# Minibinder substitutions against a Hyphomicrobiales nucleoside diphosphate kinase

The binder covers a surface of this nucleoside diphosphate kinase formed by a strand, the loop and helix that follow it, and a helix and loop near the C-terminus. Exposed hydrophobic side chains lie here among acidic and basic ones. All structures and outcomes below are model predictions, untested by experiment.

Target sequence: MSTERTFAMIKPDATRRHLVGQILEMAGAAGLHVRAMKRLRLDDQDASLMYAEHEGKPWLPEQIAYMTSGAVVAIVFEGQDAITRWRSLMGPTDHTKAPAGTIRNKFAISYRENSVHGSDSPEAAKREIPLFFASSEIA

Starting 92-residue binder: QKLLKLLGNFPEKERKEAIKVYEESLKDPEIRKNLSKSVKDARIKMKKNPNLSPEGYLFKYLLKLKKEKDPKKKKTLKENVVASISIIKASQ

Co-folded model of the target and the binder:
């Protein structure tokens, strides 16, 4: 059994409040190890690429505006069942229903400003990781 | 090795579209003539804005190409697709 990689992103609401360190500590405690990380400022086109499968949806313009409103941190985590572990640690999108101990229970402000992103499947991780990280950037 | 395998981290539909655009674009002698310059320009752009990997840039240009109607701008986007794939191939 080999370890798994997932793509994660710390969103502008969390970076703005200086939560990156606390979120990374929670990930480490959950057995998720950073293999690549970069702080960046997405432009509208970068964000549109990230959400390309949702083109045309009425919520998309507001999501793009949110994701470009401040710095984000793109991350590759590695660990056993990393996709599932990270999503469990994140909590559900509705933070009012997020279990105690999850990132969204602790930090999320709203349904949109929900602090973190994670790949929802191995197929999503295979698409998202190489969009942001060349293989030489993943240690 | 086959270009489809090179992009094996991406969904099959996206890989096939990238390959189709690449192969059709290389039929244009002007794109082939400009390829060396297009690769140099792409490397400079990627260094100045490293938000995306070369693969990220490839798919960004493919999305723009789907929406573009101006033949001149379509040609520039095709040059960028070809340059991005050339950079990805070189980085194996």
């Amino acid at each position: 059994m080999s370890t798994e990689r997932t793509f994660a992103m710390i969103k502008p609401d969390a970076t703005r409040r200086h939560l990156v360190g606390q979120i990374l500590e929670m990930a480490g405690a959950a057995g998720l190890h950073v293999r690549a990380m970069k702080r960046l400022r997405l432009d509208d086109q970068d964000a549109s690429l990230m959400y390309a499968e949702h083109e045309g949806k009425p919520w998309l313009p507001e999501q793009i505006a949110y994701m470009t409103s401040g710095a984000v941190v793109a991350i590759v985590f590695e660990g056993q069942d990393a996709i599932t572990r990270w999503r469990s640690l994140m909590g559900p999108t509705d933070h009012t229903k997020a279990p105690a101990g999850t990132i969204r229970n602790k930090f999320a402000i709203s349904y949109r400003e929900n602090s973190v992103h994670g790949s929802d499947s191995p197929e999503a991780a295979k698409r998202e990781i190489p969009l942001f990280f060349a293989s030489s950037e993943i240690a | 090795q086959k270009l489809l395998k090179l992009l094996g981290n991406f969904p099959e539909k996206e890989r096939k579209e990238a390959i189709k655009v690449y192969e059709e674009s290389l039929k244009d002698p002007e794109i082939r003539k400009n390829l060396s310059k297009s690769v140099k320009d792409a490397r400079i752009k990627m260094k100045k804005n490293p938000n995306l990997s070369p693969e990220g840039y490839l798919f960004k240009y493919l999305l723009k190409l789907k929406k573009e109607k101006d033949p001149k701008k379509k040609k520039t986007l095709k040059e960028n697709v070809v340059a991005s794939i050339s950079i990805i191939k070189a980085s194996q």

Each variant is built on and compared with the template, the best design so far. Substitutions are always in the binder.

## Alanine in place of Leu52, tyrosine in place of Lys64

This variant scores far below the template and finds no reliable binding pose. Loop residue Leu52 normally rests against target Asp46, Leu49 and Phe132, while Lys64, in helix 4, hydrogen-bonds to target Gln45. Lost hydrophobic bulk, a disturbed polar contact or both could be responsible.

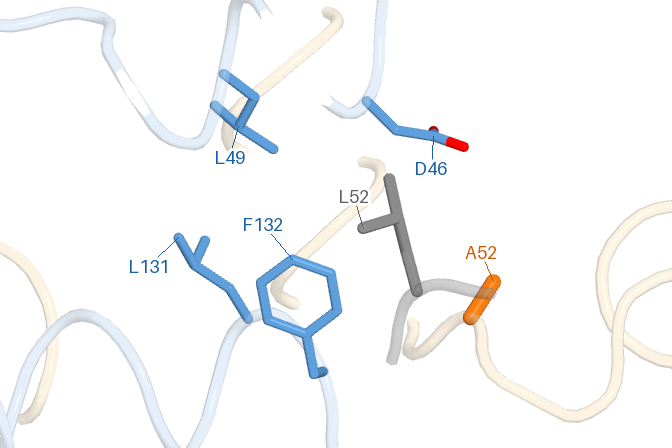
Alanine in place of Leu52, overlaid on the template's pose near target Asp46, Leu49 and Phe132, with the old side chain gray, the new one orange and target residues blue. Throughout, dashed lines are the polar contacts of just the one model drawn; a bond that most other predictions lack is treated as absent in the text.

## Threonine in place of Pro50, isoleucine in place of Leu52

The modelled interface deteriorates. Both loop positions keep their partners: the backbone at 50 bonds to target Lys38, and Ile52 meets the same residues as leucine. However, binder Lys60 loses its salt bridges to target Asp43 and Asp46, and binder Leu63 leaves target Leu49. Either substitution may shift how the loop seats helix 4.

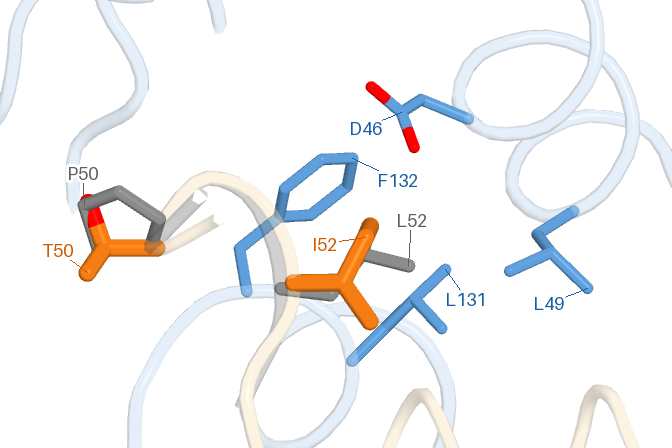
Isoleucine at 52 and threonine at 50, with target Asp46, Leu49 and Phe132.

## Leucine in place of Asn51

Leucine here is predicted to be severely damaging, leaving no dependable pose. In the binder's loop, Asn51 lies against target Leu40 and hydrogen-bonds to target Asp46 and the Arg41 backbone. Leucine is similar in size but cannot make these bonds, which suggests that the amide is an anchor.

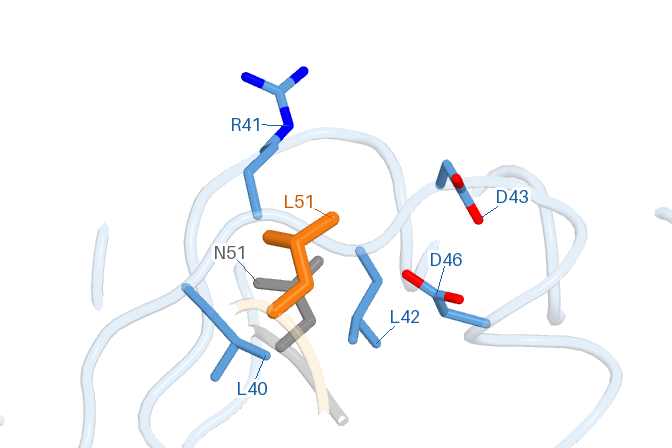
Leucine in place of Asn51, beside target Leu40, Arg41 and Asp46.

## Glutamate in place of Ser86

The variant scores level with the template and is not kept. Position 86, in helix 5, makes no lasting target contact with either side chain.

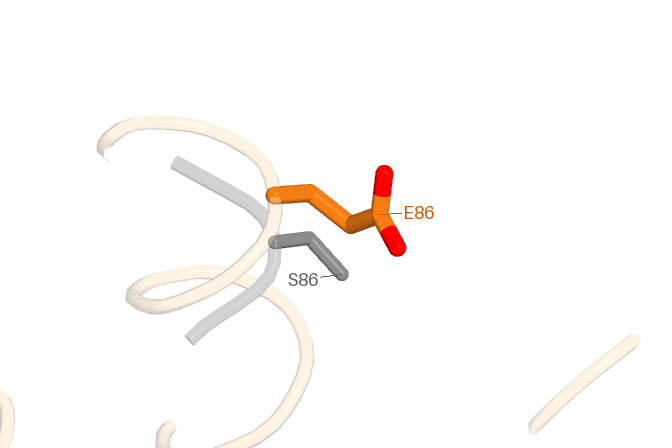
Glutamate in place of Ser86, with no target residue near enough to show.

## Isoleucine in place of Ser53, proline in place of Gly56

The result is a far poorer predicted binder, with no convincing pose. Loop residue Ser53 hydrogen-bonds to the backbone of target Pro130 and Leu131 and lies against Phe133 and Ala134. Gly56, in helix 4, grazes the target. Isoleucine lacks the hydroxyl, and proline adds bulk while removing a backbone NH, so either could disrupt this close approach.

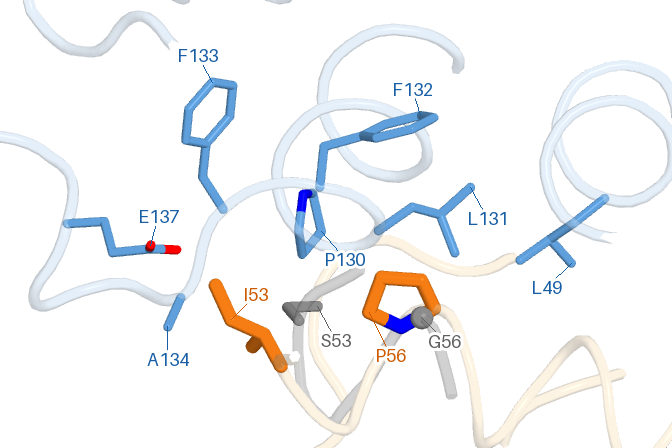
Isoleucine at 53 and proline at 56, overlaid on the template's pose near target Pro130, Leu131 and Phe133.

## Proline in place of Glu14

This substitution is predicted to be tolerated, without gain, so the template stands. Glu14, in helix 2, only brushes target Arg127, and losing that marginal contact appears to cost little.

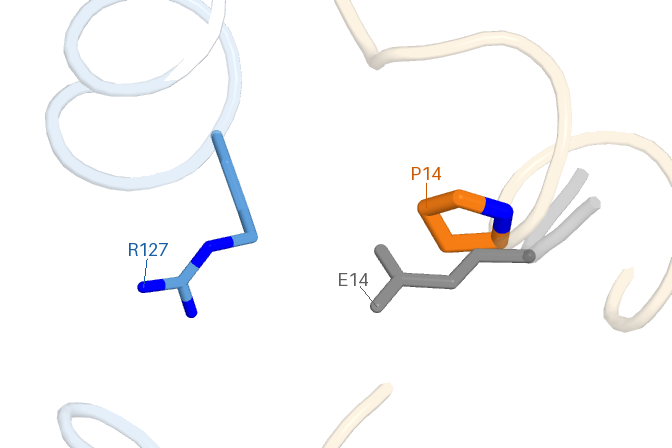
Proline in place of Glu14, near target Arg127.

## Glutamine in place of Asn51

The variant scores below the template. Gln51 still touches target Leu40, but the hydrogen bonds to Asp46 and the Arg41 backbone disappear. An extra methylene probably puts the amide out of register, so the site seems to need the right length as well as polarity.

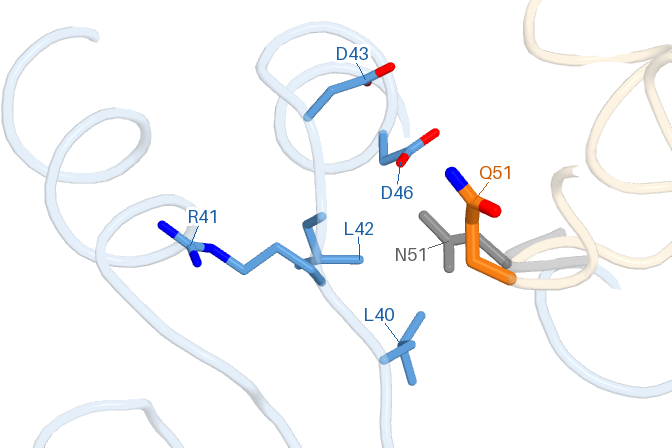
Glutamine in place of Asn51, beside target Leu40, Arg41 and Asp46.

## Lysine in place of Asn49

Lysine is predicted to be advantageous, and this variant becomes the template. Both side chains at this loop position make only glancing contact with target Asp43, so contacts alone do not explain the gain. Attraction between opposite charges is a plausible reason.

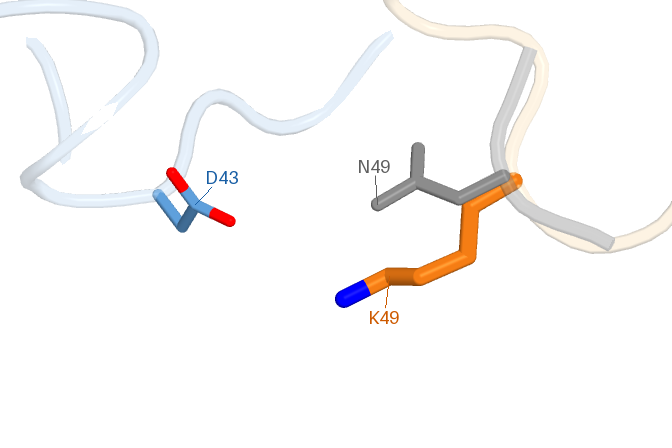
Lysine in place of Asn49, near target Asp43.

## Tyrosine in place of Asn9

This variant is a poorer predicted binder. Tyr9 keeps the loop's contact with target Pro130 and also reaches Ser135. Other contacts rearrange: binder Pro11 gains target Lys126, but binder Phe10 leaves target Leu131, and binder Glu14 loses a salt bridge to target Arg127 present in this template. The ring may displace its neighbours.

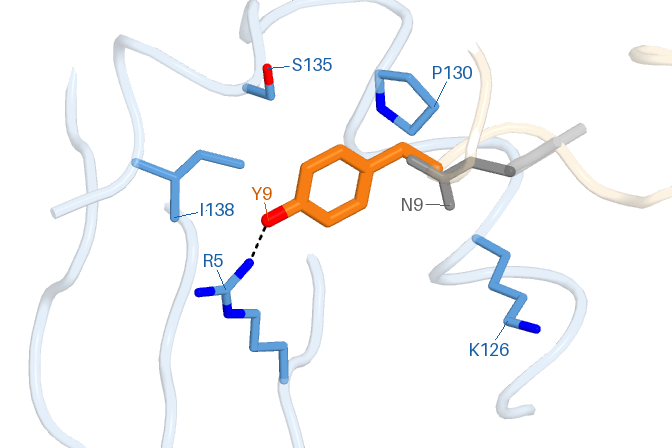
Tyrosine in place of Asn9, with target Lys126, Pro130 and Ser135.

## Methionine in place of both Phe59 and Lys60

The modelled interface improves, and both helix 4 substitutions enter the template. Phe59 touches target Leu131, whereas Met59 reaches Pro130 too. Met60 gives up lysine's salt bridges to target Asp43 and Asp46, stays against Gln45 and adds Leu49. Binder Leu52 also gains target Leu49, although binder Asn9 and Phe10 loosen their contacts. Flexible nonpolar chains may fit this surface better, but neither methionine can be credited separately.

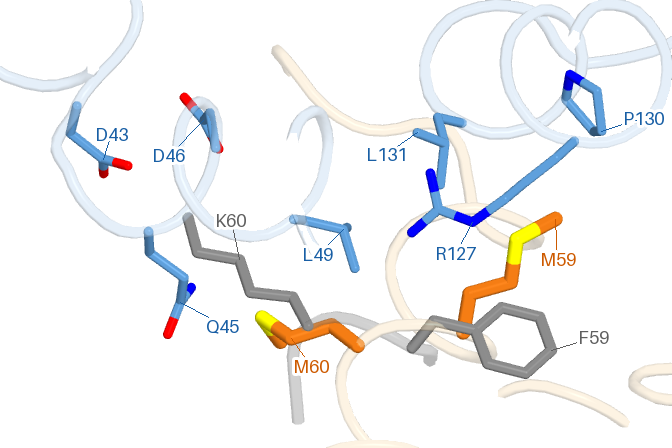
Methionines at 59 and 60, with target Gln45, Leu49, Pro130 and Leu131.

## Aspartate in place of Asn9

The prediction is essentially unchanged, and asparagine stays. Asn9 now only skims target Lys126, Pro130 and Ser135. Aspartate skims Lys126 alone, forming no salt bridge despite its charge.

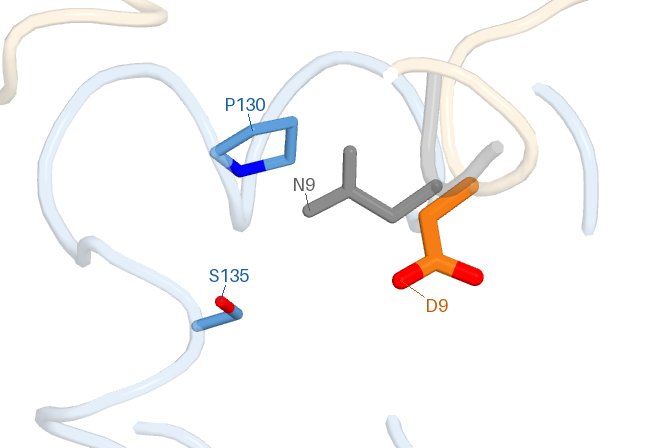
Aspartate in place of Asn9, near target Pro130 and Ser135.

## Tryptophan in place of Leu52

The modelled interface deteriorates sharply. Trp52 retains target Leu49 and Phe132, adds Leu131 and hydrogen-bonds to Asp46. Binder Lys49 gains a salt bridge to target Asp46, while binder Lys64 loses its bond to target Gln45. The indole may be too large to seat without shifting the binder, a reminder that more contact need not mean a better fit.

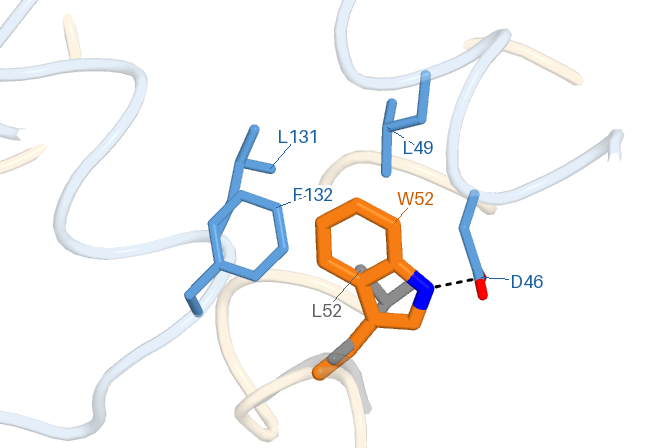
Tryptophan in place of Leu52, among target Asp46, Leu49, Leu131 and Phe132.

## Glutamine in place of Met59

Glutamine is predicted to be tolerated but brings no advantage, so methionine remains. Gln59 keeps target Leu131 and trades contact with Pro130 for a hydrogen bond to the Arg127 backbone. The exchange seems even, suggesting that this position need not be strictly hydrophobic.

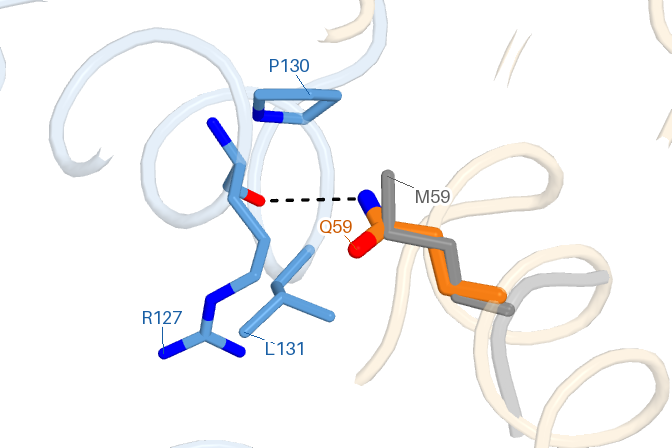
Glutamine in place of Met59, with target Arg127, Pro130 and Leu131.

## Valine in place of Asn9, isoleucine in place of Met60

Together these score far below the template. Val9 settles against target Pro130, and Ile60 keeps target Gln45 and Leu49. However, Pro130 loses both its backbone hydrogen bond with binder Gly56 and its contact with binder Met59. Valine may crowd that spot, or the branched isoleucine may shift helix 4; the pair cannot distinguish these explanations.

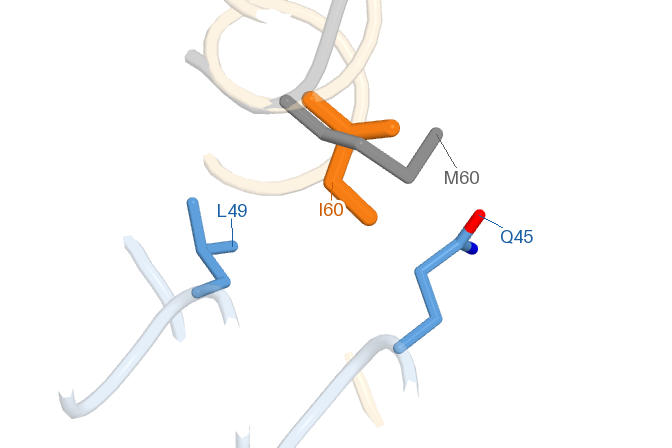
Isoleucine in place of Met60, beside target Gln45 and Leu49.

## Glycine in place of Lys67

The variant scores about the same as the template and is not adopted. Glycine removes a salt bridge from helix 4 to target Glu55. That pairing apparently contributes little, as is common for exposed charges.

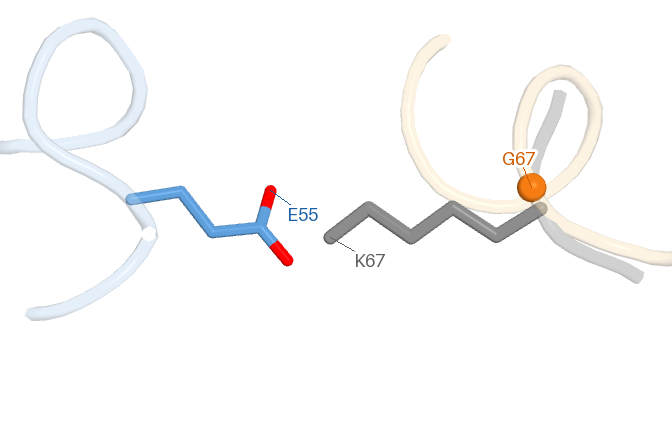
Glycine in place of Lys67, near target Glu55.

## Arginine in place of Lys49, valine in place of Leu52

This pair is predicted to be strongly damaging. Lys49 forms a salt bridge with target Asp43 in the current template, and arginine keeps it while adding Asp46 and Gln45. Meanwhile, Val52 keeps target Leu49 but falls short of Phe132, and binder Met60 and Lys64 lose target Gln45. Valine may underfill its site, or arginine may push helix 4 away from Gln45.

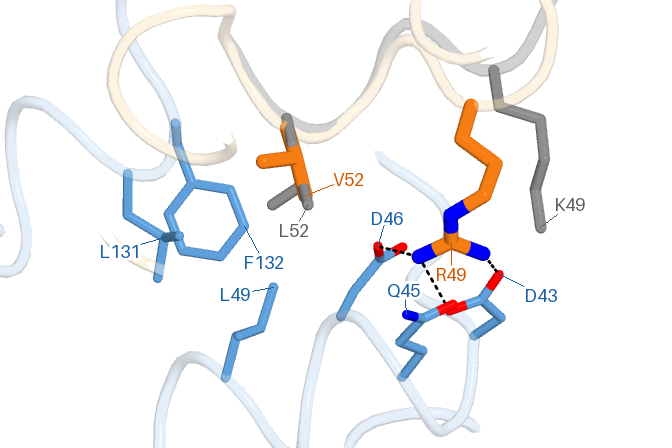
Valine at 52 and arginine at 49, with target Asp43, Gln45, Asp46 and Phe132.

## Leucine in place of Phe10

The variant is a better predicted binder and becomes the template. Phe10 hardly reaches target Pro130, whereas leucine rests against it. In the same loop, the backbone of binder Gly8 gains a hydrogen bond to target Lys126, and binder Asn9 gains one to target Ser135. The smaller side chain probably lets the loop settle closer.

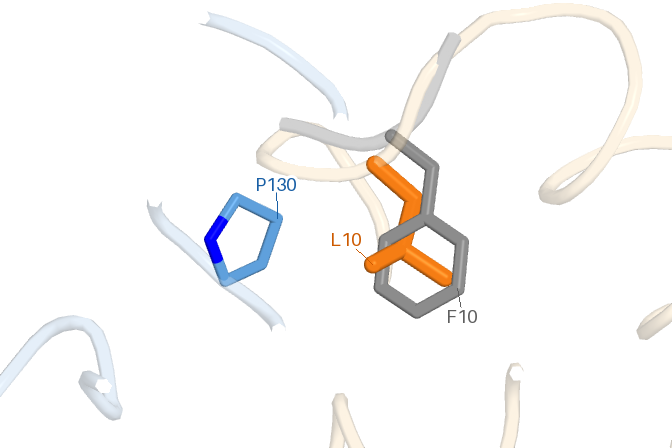
Leucine in place of Phe10, beside target Pro130.

## The final design

The best design overall carries Leu10, Lys49, Met59 and Met60. It scores far above the starting binder, and its interface is modelled with confidence.

Final sequence: QKLLKLLGNLPEKERKEAIKVYEESLKDPEIRKNLSKSVKDARIKMKKKPNLSPEGYLMMYLLKLKKEKDPKKKKTLKENVVASISIIKASQ

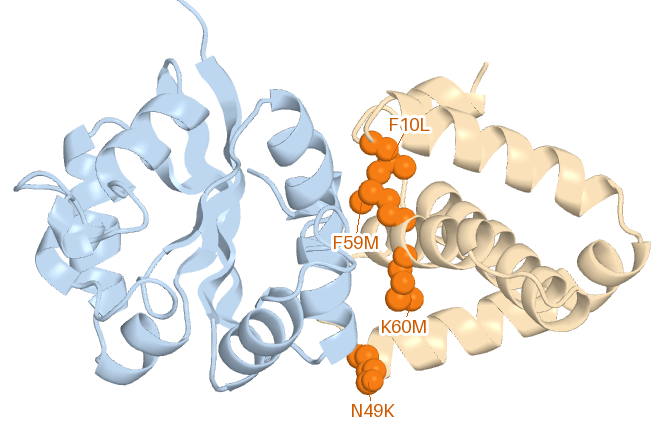
The whole final complex, with the target pale blue, the binder pale orange and the side chains that differ from the start as orange spheres.

## What the target wants from a binder

The predictions favor preserving the binder's central loop. Asn51 supplies a short amide for target Asp46 and the Arg41 backbone, and neither leucine nor glutamine replaces it. Leu52 supplies a medium-sized hydrophobic chain for target Leu49 and Phe132. Tryptophan is damaging there, and variants with alanine, valine or isoleucine also fare worse, though each carries another substitution. Ser53 and Gly56 provide small residues that bond to the target backbone around Pro130, but they are tested only together.

Around this core, the predictions favor lysine at binder position 49, facing target Asp43, and leucine at 10, against target Pro130. Flexible, unbranched chains at 59 and 60 suit the surface around target Leu131 and Leu49, with methionine or glutamine acceptable at 59. Position 9 accepts a small polar residue, while the substitutions at 14, 67 and 86 make little difference.

The models argue against large rings at 9 and 52, against losing the hydrogen bonds of Asn51, and against adding local contacts at the expense of neighbouring ones.